# Reading a minibinder interface on a PD-(D/E)XK nuclease superfamily protein

The surface covered by the binder joins two distant stretches of the target chain, one near each end, where helices and loops present both polar and hydrophobic side chains. The target is a PD-(D/E)XK nuclease superfamily protein from Enterobacterales, possibly a single domain of it. The 73-residue minibinder meets it with its second and third helices.

Target sequence: MISELTFSRKFTSFWNQLLPNANNFIRIINGSLIEDVYPPLDDSANRSNNVFVNECAFNLYTAIQNDSLDRNILSAHDIFHHADFQAVFEKTKEYLQRFAYGSNFKLPLSMIEYNTIREIARNILSRYGMENQIEVSPQFDGCGVINNSYGDIYYSNVLVEIKSGDRKFSVYDLRQVLIYFTLNFYSKNKRNIKRFELFNPRMGITYSDTIVNLCKELAFIQPEELYFEIMNSITEENFIVTEMQR

Starting binder: MIEKAKELVKMAEGSPVAMEIALNFVDFMAKVLSSGMSPEKKEKRLERYLERYERGVKLILEKEAEEKAKKKQ

Co-folded model of the target and the binder:
Amino acid sequence: MISELTFSRKFTSFWNQLLPNANNFIRIINGSLIEDVYPPLDDSANRSNNVFVNECAFNLYTAIQNDSLDRNILSAHDIFHHADFQAVFEKTKEYLQRFAYGSNFKLPLSMIEYNTIREIARNILSRYGMENQIEVSPQFDGCGVINNSYGDIYYSNVLVEIKSGDRKFSVYDLRQVLIYFTLNFYSKNKRNIKRFELFNPRMGITYSDTIVNLCKELAFIQPEELYFEIMNSITEENFIVTEMQR
Amino acid sequence: MIEKAKELVKMAEGSPVAMEIALNFVDFMAKVLSSGMSPEKKEKRLERYLERYERGVKLILEKEAEEKAKKKQ
Repeated sequence: MISELTFSRKFTSFWNQLLPNANNFIRIINGSLIEDVYPPLDDSANRSNNVFVNECAFNLYTAIQNDSLDRNILSAHDIFHHADFQAVFEKTKEYLQRFAYGSNFKLPLSMIEYNTIREIARNILSRYGMENQIEVSPQFDGCGVINNSYGDIYYSNVLVEIKSGDRKFSVYDLRQVLIYFTLNFYSKNKRNIKRFELFNPRMGITYSDTIVNLCKELAFIQPEELYFEIMNSITEENFIVTEMQR
Repeated sequence: MIEKAKELVKMAEGSPVAMEIALNFVDFMAKVLSSGMSPEKKEKRLERYLERYERGVKLILEKEAEEKAKKKQ
């Protein structure tokens, strides 16, 4: 079994066949459909630590959104020596050290990188913190070759993915949300997801759309037909062997 | 099916985006034909995908024609 992130980044032949318009549509998204909501953060720090910074920022956001930490911590003069922040930092370190994605980060972080953690968390809270029915890290039951998966934010029929990289959106981001829609559609306790949003709090950009339009643009079919194709593939007994050989 | 794939490619002539879609179908067809599926499953899968790719190529060409018409105004 593999993660939804691994599935979204691998099996290029499968994805290209399933989503024949993905390369074109991602160019349209990035060229015409992105909304600039604020200027990018000025964080010309070492990009090799971005995975840690981004994950730590989301964990900080999560702790505040779930009332495990007081949001006033974001305004503290010396947040980075605050015991509650250090707890989030250490949990992030332990989590990432278990997994090889972005594995070459180097600690300690620079002061610029610490400030970026705070600013990303603040920007996520600013955009979503006032919603009444926010679910952080919504779980989707795994199926076939895909493990249990976690989105970033769900509220009001909108699934939000936080993409805190220093680049615009990619086809991998679109594949990832399609996996979540598929797992959700076949789950026992499915959410009534109607729309999705990709939000980059580092660059201050967003793209949102309906699931129906996304599937029509990527694959020229309705969502349920696309989900059926994905589900059949991830439950096929020899999928990994077949697609790894391509 | 090969003749239908040739027709799809011909339909996409003059559009790099539509041509990419049409050629992706040709690659898909080659992979399905070389797979271990039964002949019946191969045929159904190729027909379903061909209908979808034809719809996609037509939509792309229509959008491109609309964009060209707007620029001439």

All structures and changes in binding described here are computed, not measured. Each variant is made from, and compared with, the best design so far, called the incumbent. Replacements always refer to the binder.

## 1. F28Y

F28Y ranks about level with the starting design. Binder Phe28, in helix 2, rests against target Gln17, and tyrosine does the same. The ring appears to supply the contact, with the hydroxyl adding little. Phenylalanine stays.

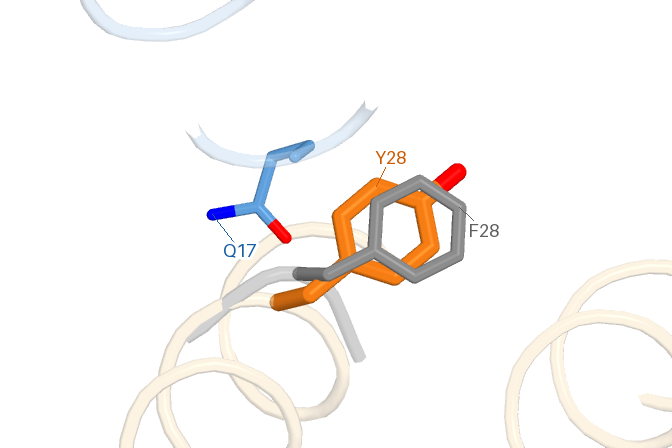
F28Y beside target Gln17, with the old side chain in gray, the new one in orange and the target in blue. In every panel, a dashed line is a polar contact in that particular model; only those that persist from model to model count as bonds in the text.

## 2. D27Q + R52D

This pair ranks far lower, and the variant has no reliable docked position. In the incumbent, Asp27 of helix 2 only grazes target Gln17, whereas Arg52 of helix 3 hydrogen-bonds to the backbone of target Leu18 and lies against target Ile221. Aspartate is shorter, oppositely charged and unable to donate that bond. R52D is therefore the likelier cause, although the pairing prevents proof. Neither replacement is kept.

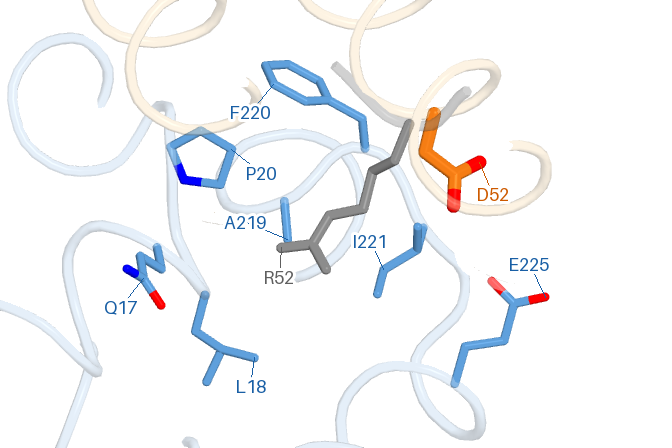
R52D with nearby target residues, including Leu18, Ala219, Phe220 and Ile221.

## 3. R45M

R45M comes out behind in the prediction. Neither arginine nor methionine at this helix 3 position touches the target consistently, so the contacts do not explain the loss. A longer-range benefit of the positive charge is possible, and Arg45 remains.

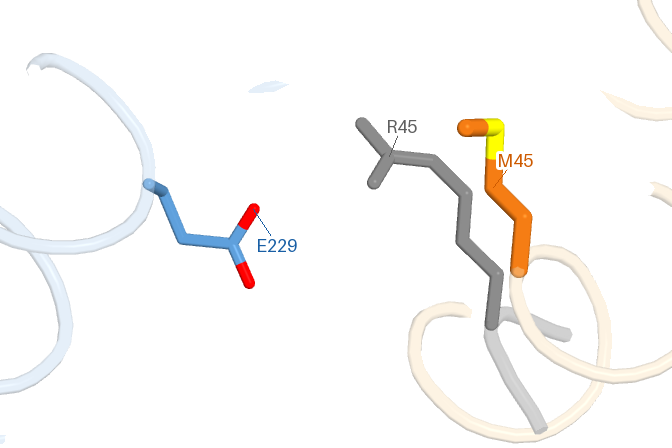
R45M and target Glu229.

## 4. Y53M

With Y53M, the design ranks higher. Tyr53, in helix 3, hydrogen-bonds to the backbone of target Gln17 and packs against target Pro20. Methionine gives up the bond but touches both Pro20 and target Phe220, suggesting that a flexible, nonpolar chain suits this hydrophobic patch.

The surroundings adjust too. Binder Tyr49 moves its hydrogen bond from target Glu229 to the Gln17 backbone, taking over the role of Tyr53. Binder Leu59 gains contact with target Lys216, while binder Glu20 loses its bond to target Asn23. This variant becomes the incumbent.

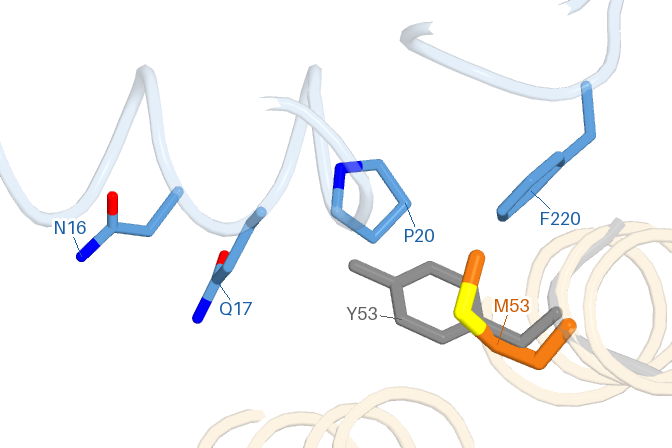
Y53M with target Asn16, Gln17, Pro20 and Phe220.

## 5. R52K + R55H

Together these helix 3 replacements rank much worse. In the incumbent, Arg52 hydrogen-bonds to the backbone of target Leu18 and Ala219, and Arg55 to that of target Phe220. Lys52 still touches target Ile221 and forms a salt bridge with target Glu229, and His55 leans on Phe220, but the backbone bonds vanish. Binder Met53 also loses contact with Phe220, and binder Leu59 with target Lys216.

Positive charge alone seems insufficient: arginine's reach and broad hydrogen-bonding tip probably matter, though the two positions cannot be judged separately. Both arginines stay.

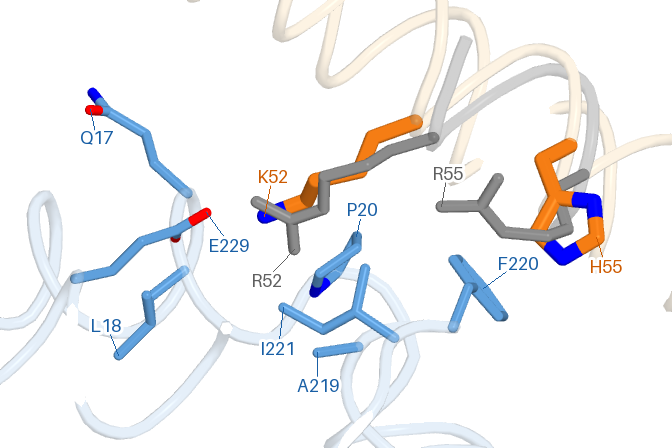
R52K + R55H with target residues including Leu18, Ala219, Phe220, Ile221 and Glu229.

## 6. L59M + K63Q

This variant comes out ahead in the prediction. Farther along helix 3, Leu59 packs against target Lys216 and Phe220; the longer methionine keeps both and also reaches target Glu217. At binder position 63, glutamine exchanges lysine's salt bridge with Glu217 for a neutral hydrogen bond. Binder Arg52 additionally settles against Phe220.

Broader packing may explain the gain, but neither replacement is tested alone. Both pass into the new incumbent.

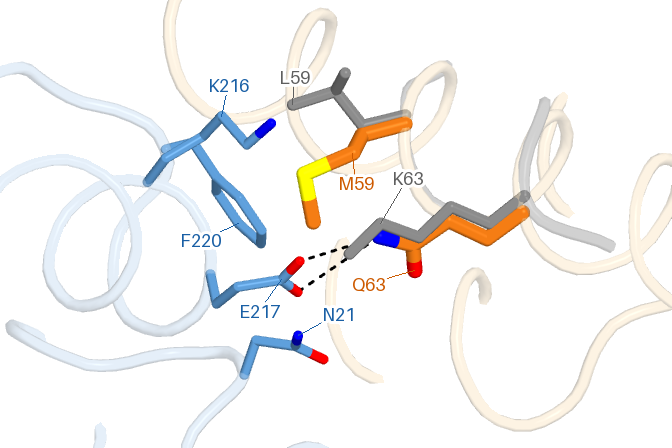
L59M + K63Q with target Asn21, Lys216, Glu217 and Phe220.

## 7. N24T

N24T ranks better than the incumbent. Binder Asn24, in helix 2, hydrogen-bonds to the backbone of target Asn16, whereas threonine merely brushes Asn16 and target Pro20. Meanwhile, binder Tyr49 gains packing against target Gln17. The more compact side chain may let its neighbors seat more closely, although the contacts offer only a partial explanation. Thr24 is carried forward.

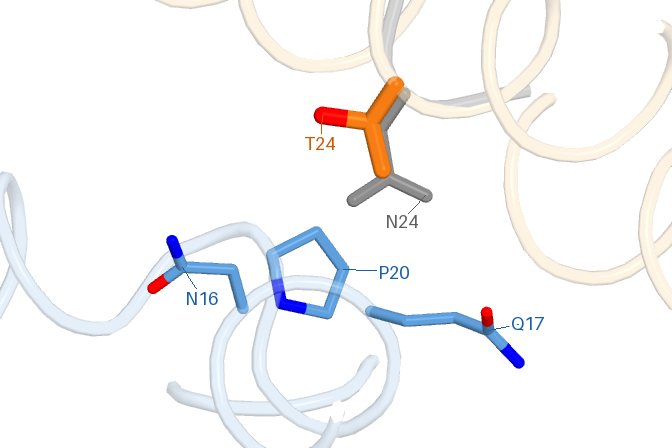
N24T with target Asn16, Gln17 and Pro20.

## 8. G56I

G56I ranks far below the incumbent, with no dependable binding arrangement. Gly56, in helix 3, makes only glancing contact with target Phe220. Having no side chain, it probably leaves room for the target's ring, and a branched isoleucine would crowd that space. Glycine is retained.

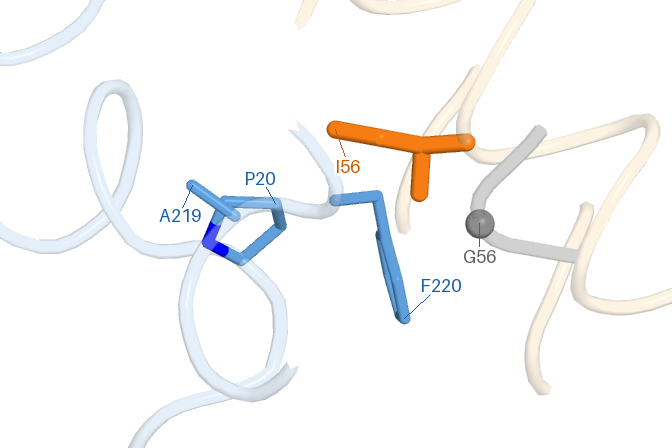
G56I with target Pro20, Ala219 and Phe220.

## 9. D27N

The ranking is essentially unchanged by D27N. Neither side chain holds a lasting contact with the target from this helix 2 position, and the negative charge appears dispensable. That fits the suspicion that R52D drives the loss in variant 2, although glutamine itself is not tested alone. Asp27 stays.

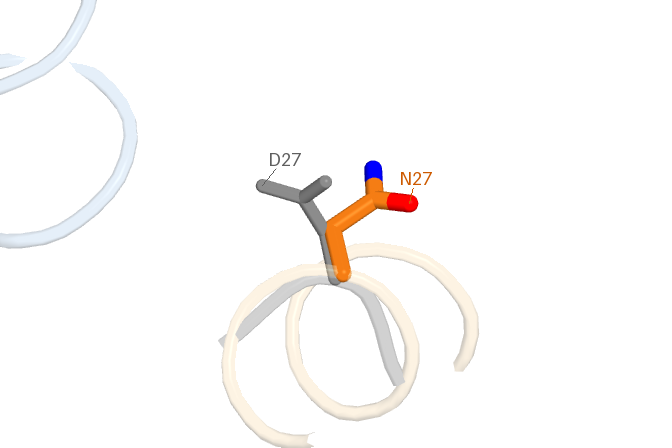
D27N, with no target residue close enough to be drawn.

## 10. F28E

F28E comes out far behind in the prediction. Where binder Phe28 simply packs against target Gln17, glutamate touches target Ser13, Asn16 and Gln17, hydrogen-bonds to the latter two, and forms a salt bridge with target Arg246. However, binder Arg45 now lies near the like-charged Arg246, and binder Met53 loses target Phe220.

The new polar contacts seem to come at the price of a less favorable fit overall, and partly burying a carboxylate also costs hydration. The replacement is dropped.

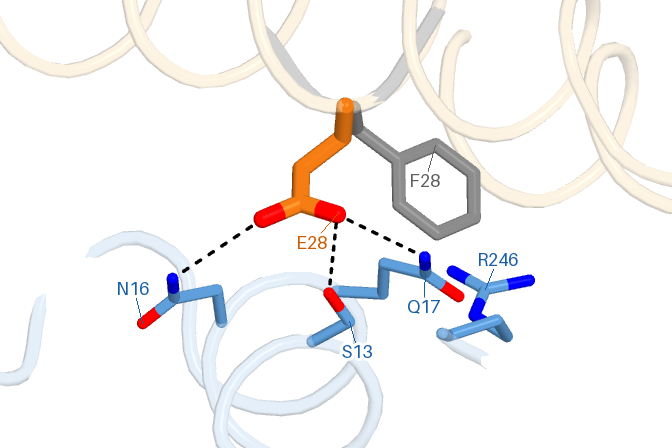
F28E with target Ser13, Asn16, Gln17 and Arg246, the old binder laid onto the new pose.

## 11. F28Y + R48M

This combination ranks about the same as the incumbent. Tyr28 preserves the packing against target Gln17. In helix 3, Arg48 forms salt bridges with target Glu225 and Glu229, while methionine makes no persistent contact. Since F28Y alone is neutral in variant 1, these bridges appear to contribute little, perhaps because water competes for the charges. The incumbent stands.

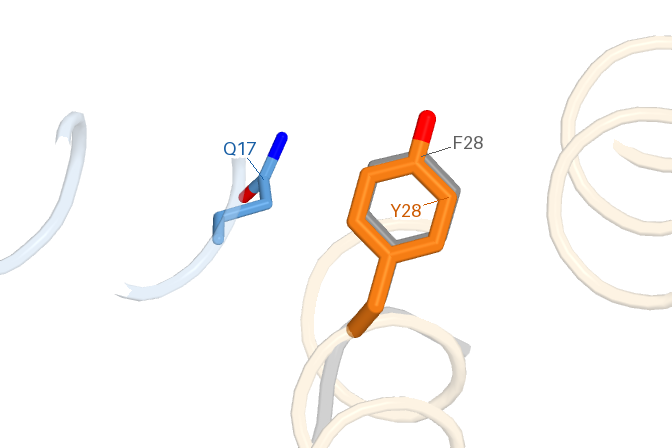
F28Y, as part of variant 11, beside target Gln17.

## 12. I21L + Y49W

The variant carrying I21L + Y49W ranks much lower. In helix 2, Ile21 packs against target Phe220; leucine keeps that contact and adds target Pro20. In helix 3, Trp49 still lies against target Gln17 but lacks the hydrogen bond that Tyr49 makes to its backbone.

Losing the hydroxyl and enlarging the ring is a plausible cause, but leucine's different branching could also contribute. Neither replacement is adopted.

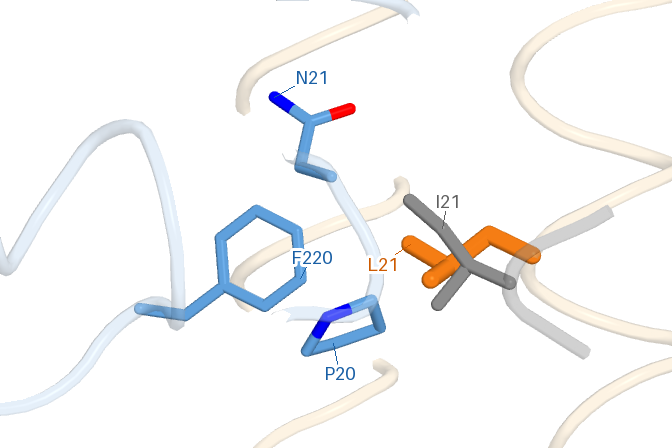
I21L with target Pro20, Asn21 and Phe220.

## 13. V17E + G56W

These replacements rank far worse, and no trustworthy complex emerges. Binder Val17, in helix 2, packs against target Asn24, so glutamate puts a charge at a packing site. Tryptophan introduces great bulk where binder Gly56 skims target Phe220. Crowding would agree with the G56I result, although V17E may share responsibility. Both are discarded.

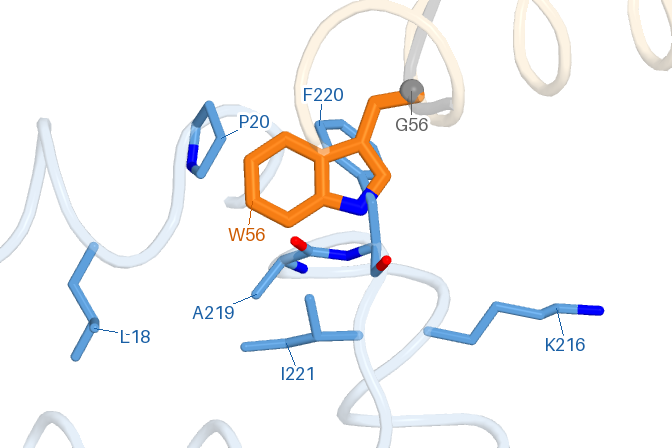
G56W with target residues including Pro20, Ala219 and Phe220, the variant laid onto the earlier design's pose.

## 14. E54Q

E54Q neither gains nor loses appreciably in rank. This helix 3 position has no stable target contact as glutamate or glutamine, so its charge seems unimportant. Binder Tyr49 loses its packing against target Gln17 without evident penalty. Glu54 remains.

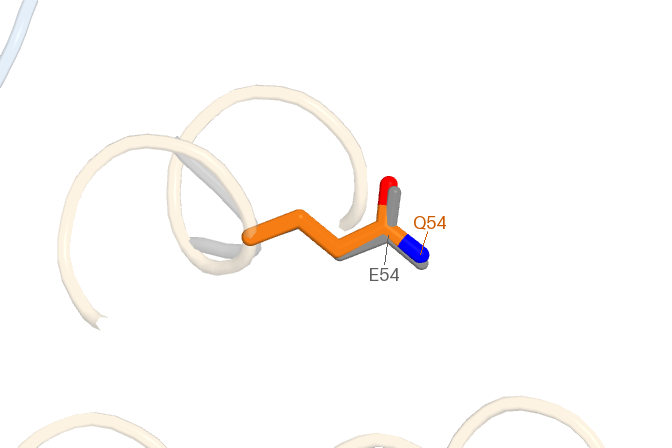
E54Q, with no target residue near enough to be shown.

## 15. F28Y

Made alone on the current incumbent, F28Y ranks on a par with it. Either ring packs against target Gln17, as in the starting design. This also makes it unlikely that tyrosine masks a cost of R48M in variant 11. Phe28 is kept.

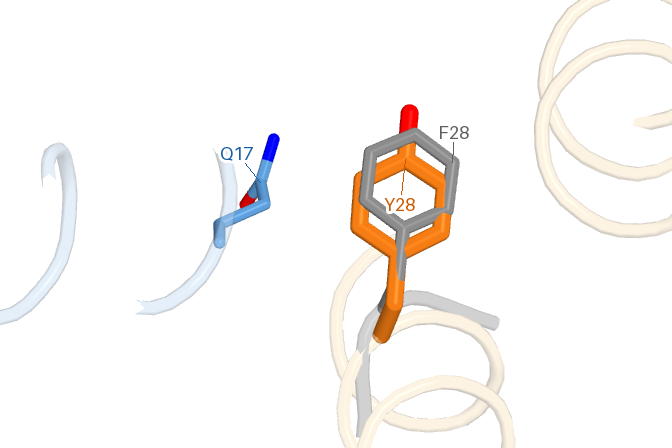
F28Y against target Gln17.

## What this target wants from a binder

The best design is variant 7, which carries N24T, Y53M, L59M and K63Q. It ranks far higher than the start in predicted binding, and its interface is modelled with confidence.

Final binder: MIEKAKELVKMAEGSPVAMEIALTFVDFMAKVLSSGMSPEKKEKRLERYLERMERGVKMILEQEAEEKAKKKQ

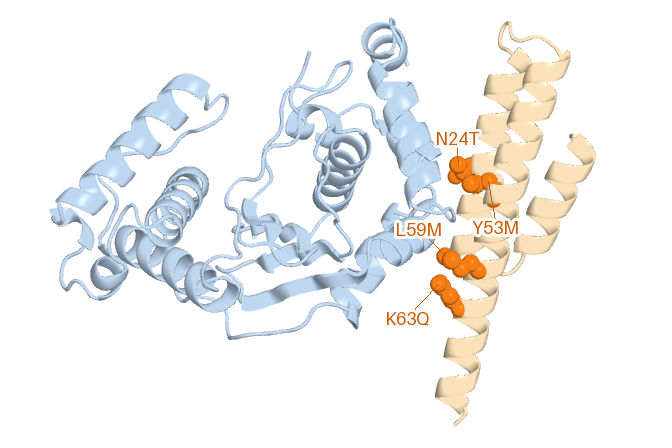
The final complex, with the target in pale blue, the binder in pale orange and the side chains that differ from the start as orange spheres.

The predictions favor nonpolar packing around target Pro20 and Phe220. Binder Met53 touches both, while Ile21 and Met59 also meet Phe220, and Gly56 appears to leave it room. Met59 is favored in combination with Gln63, which hydrogen-bonds to target Glu217.

Around this patch, the predictions favor side chains that bond to the target's backbone: Arg52 to Leu18 and Ala219, Arg55 to Phe220, and Tyr49 to Gln17. The evidence for each comes from paired replacements. On helix 2, they favor an aromatic ring at position 28 and threonine over asparagine at 24, with Val17 retained against target Asn24.

The changes to avoid, by prediction, are bulk at binder position 56, glutamate at 28, methionine in place of Arg45, and loss of the backbone-binding side chains. The charges at 27, 48 and 54 appear negotiable, and a new salt bridge is no guarantee of a better rank.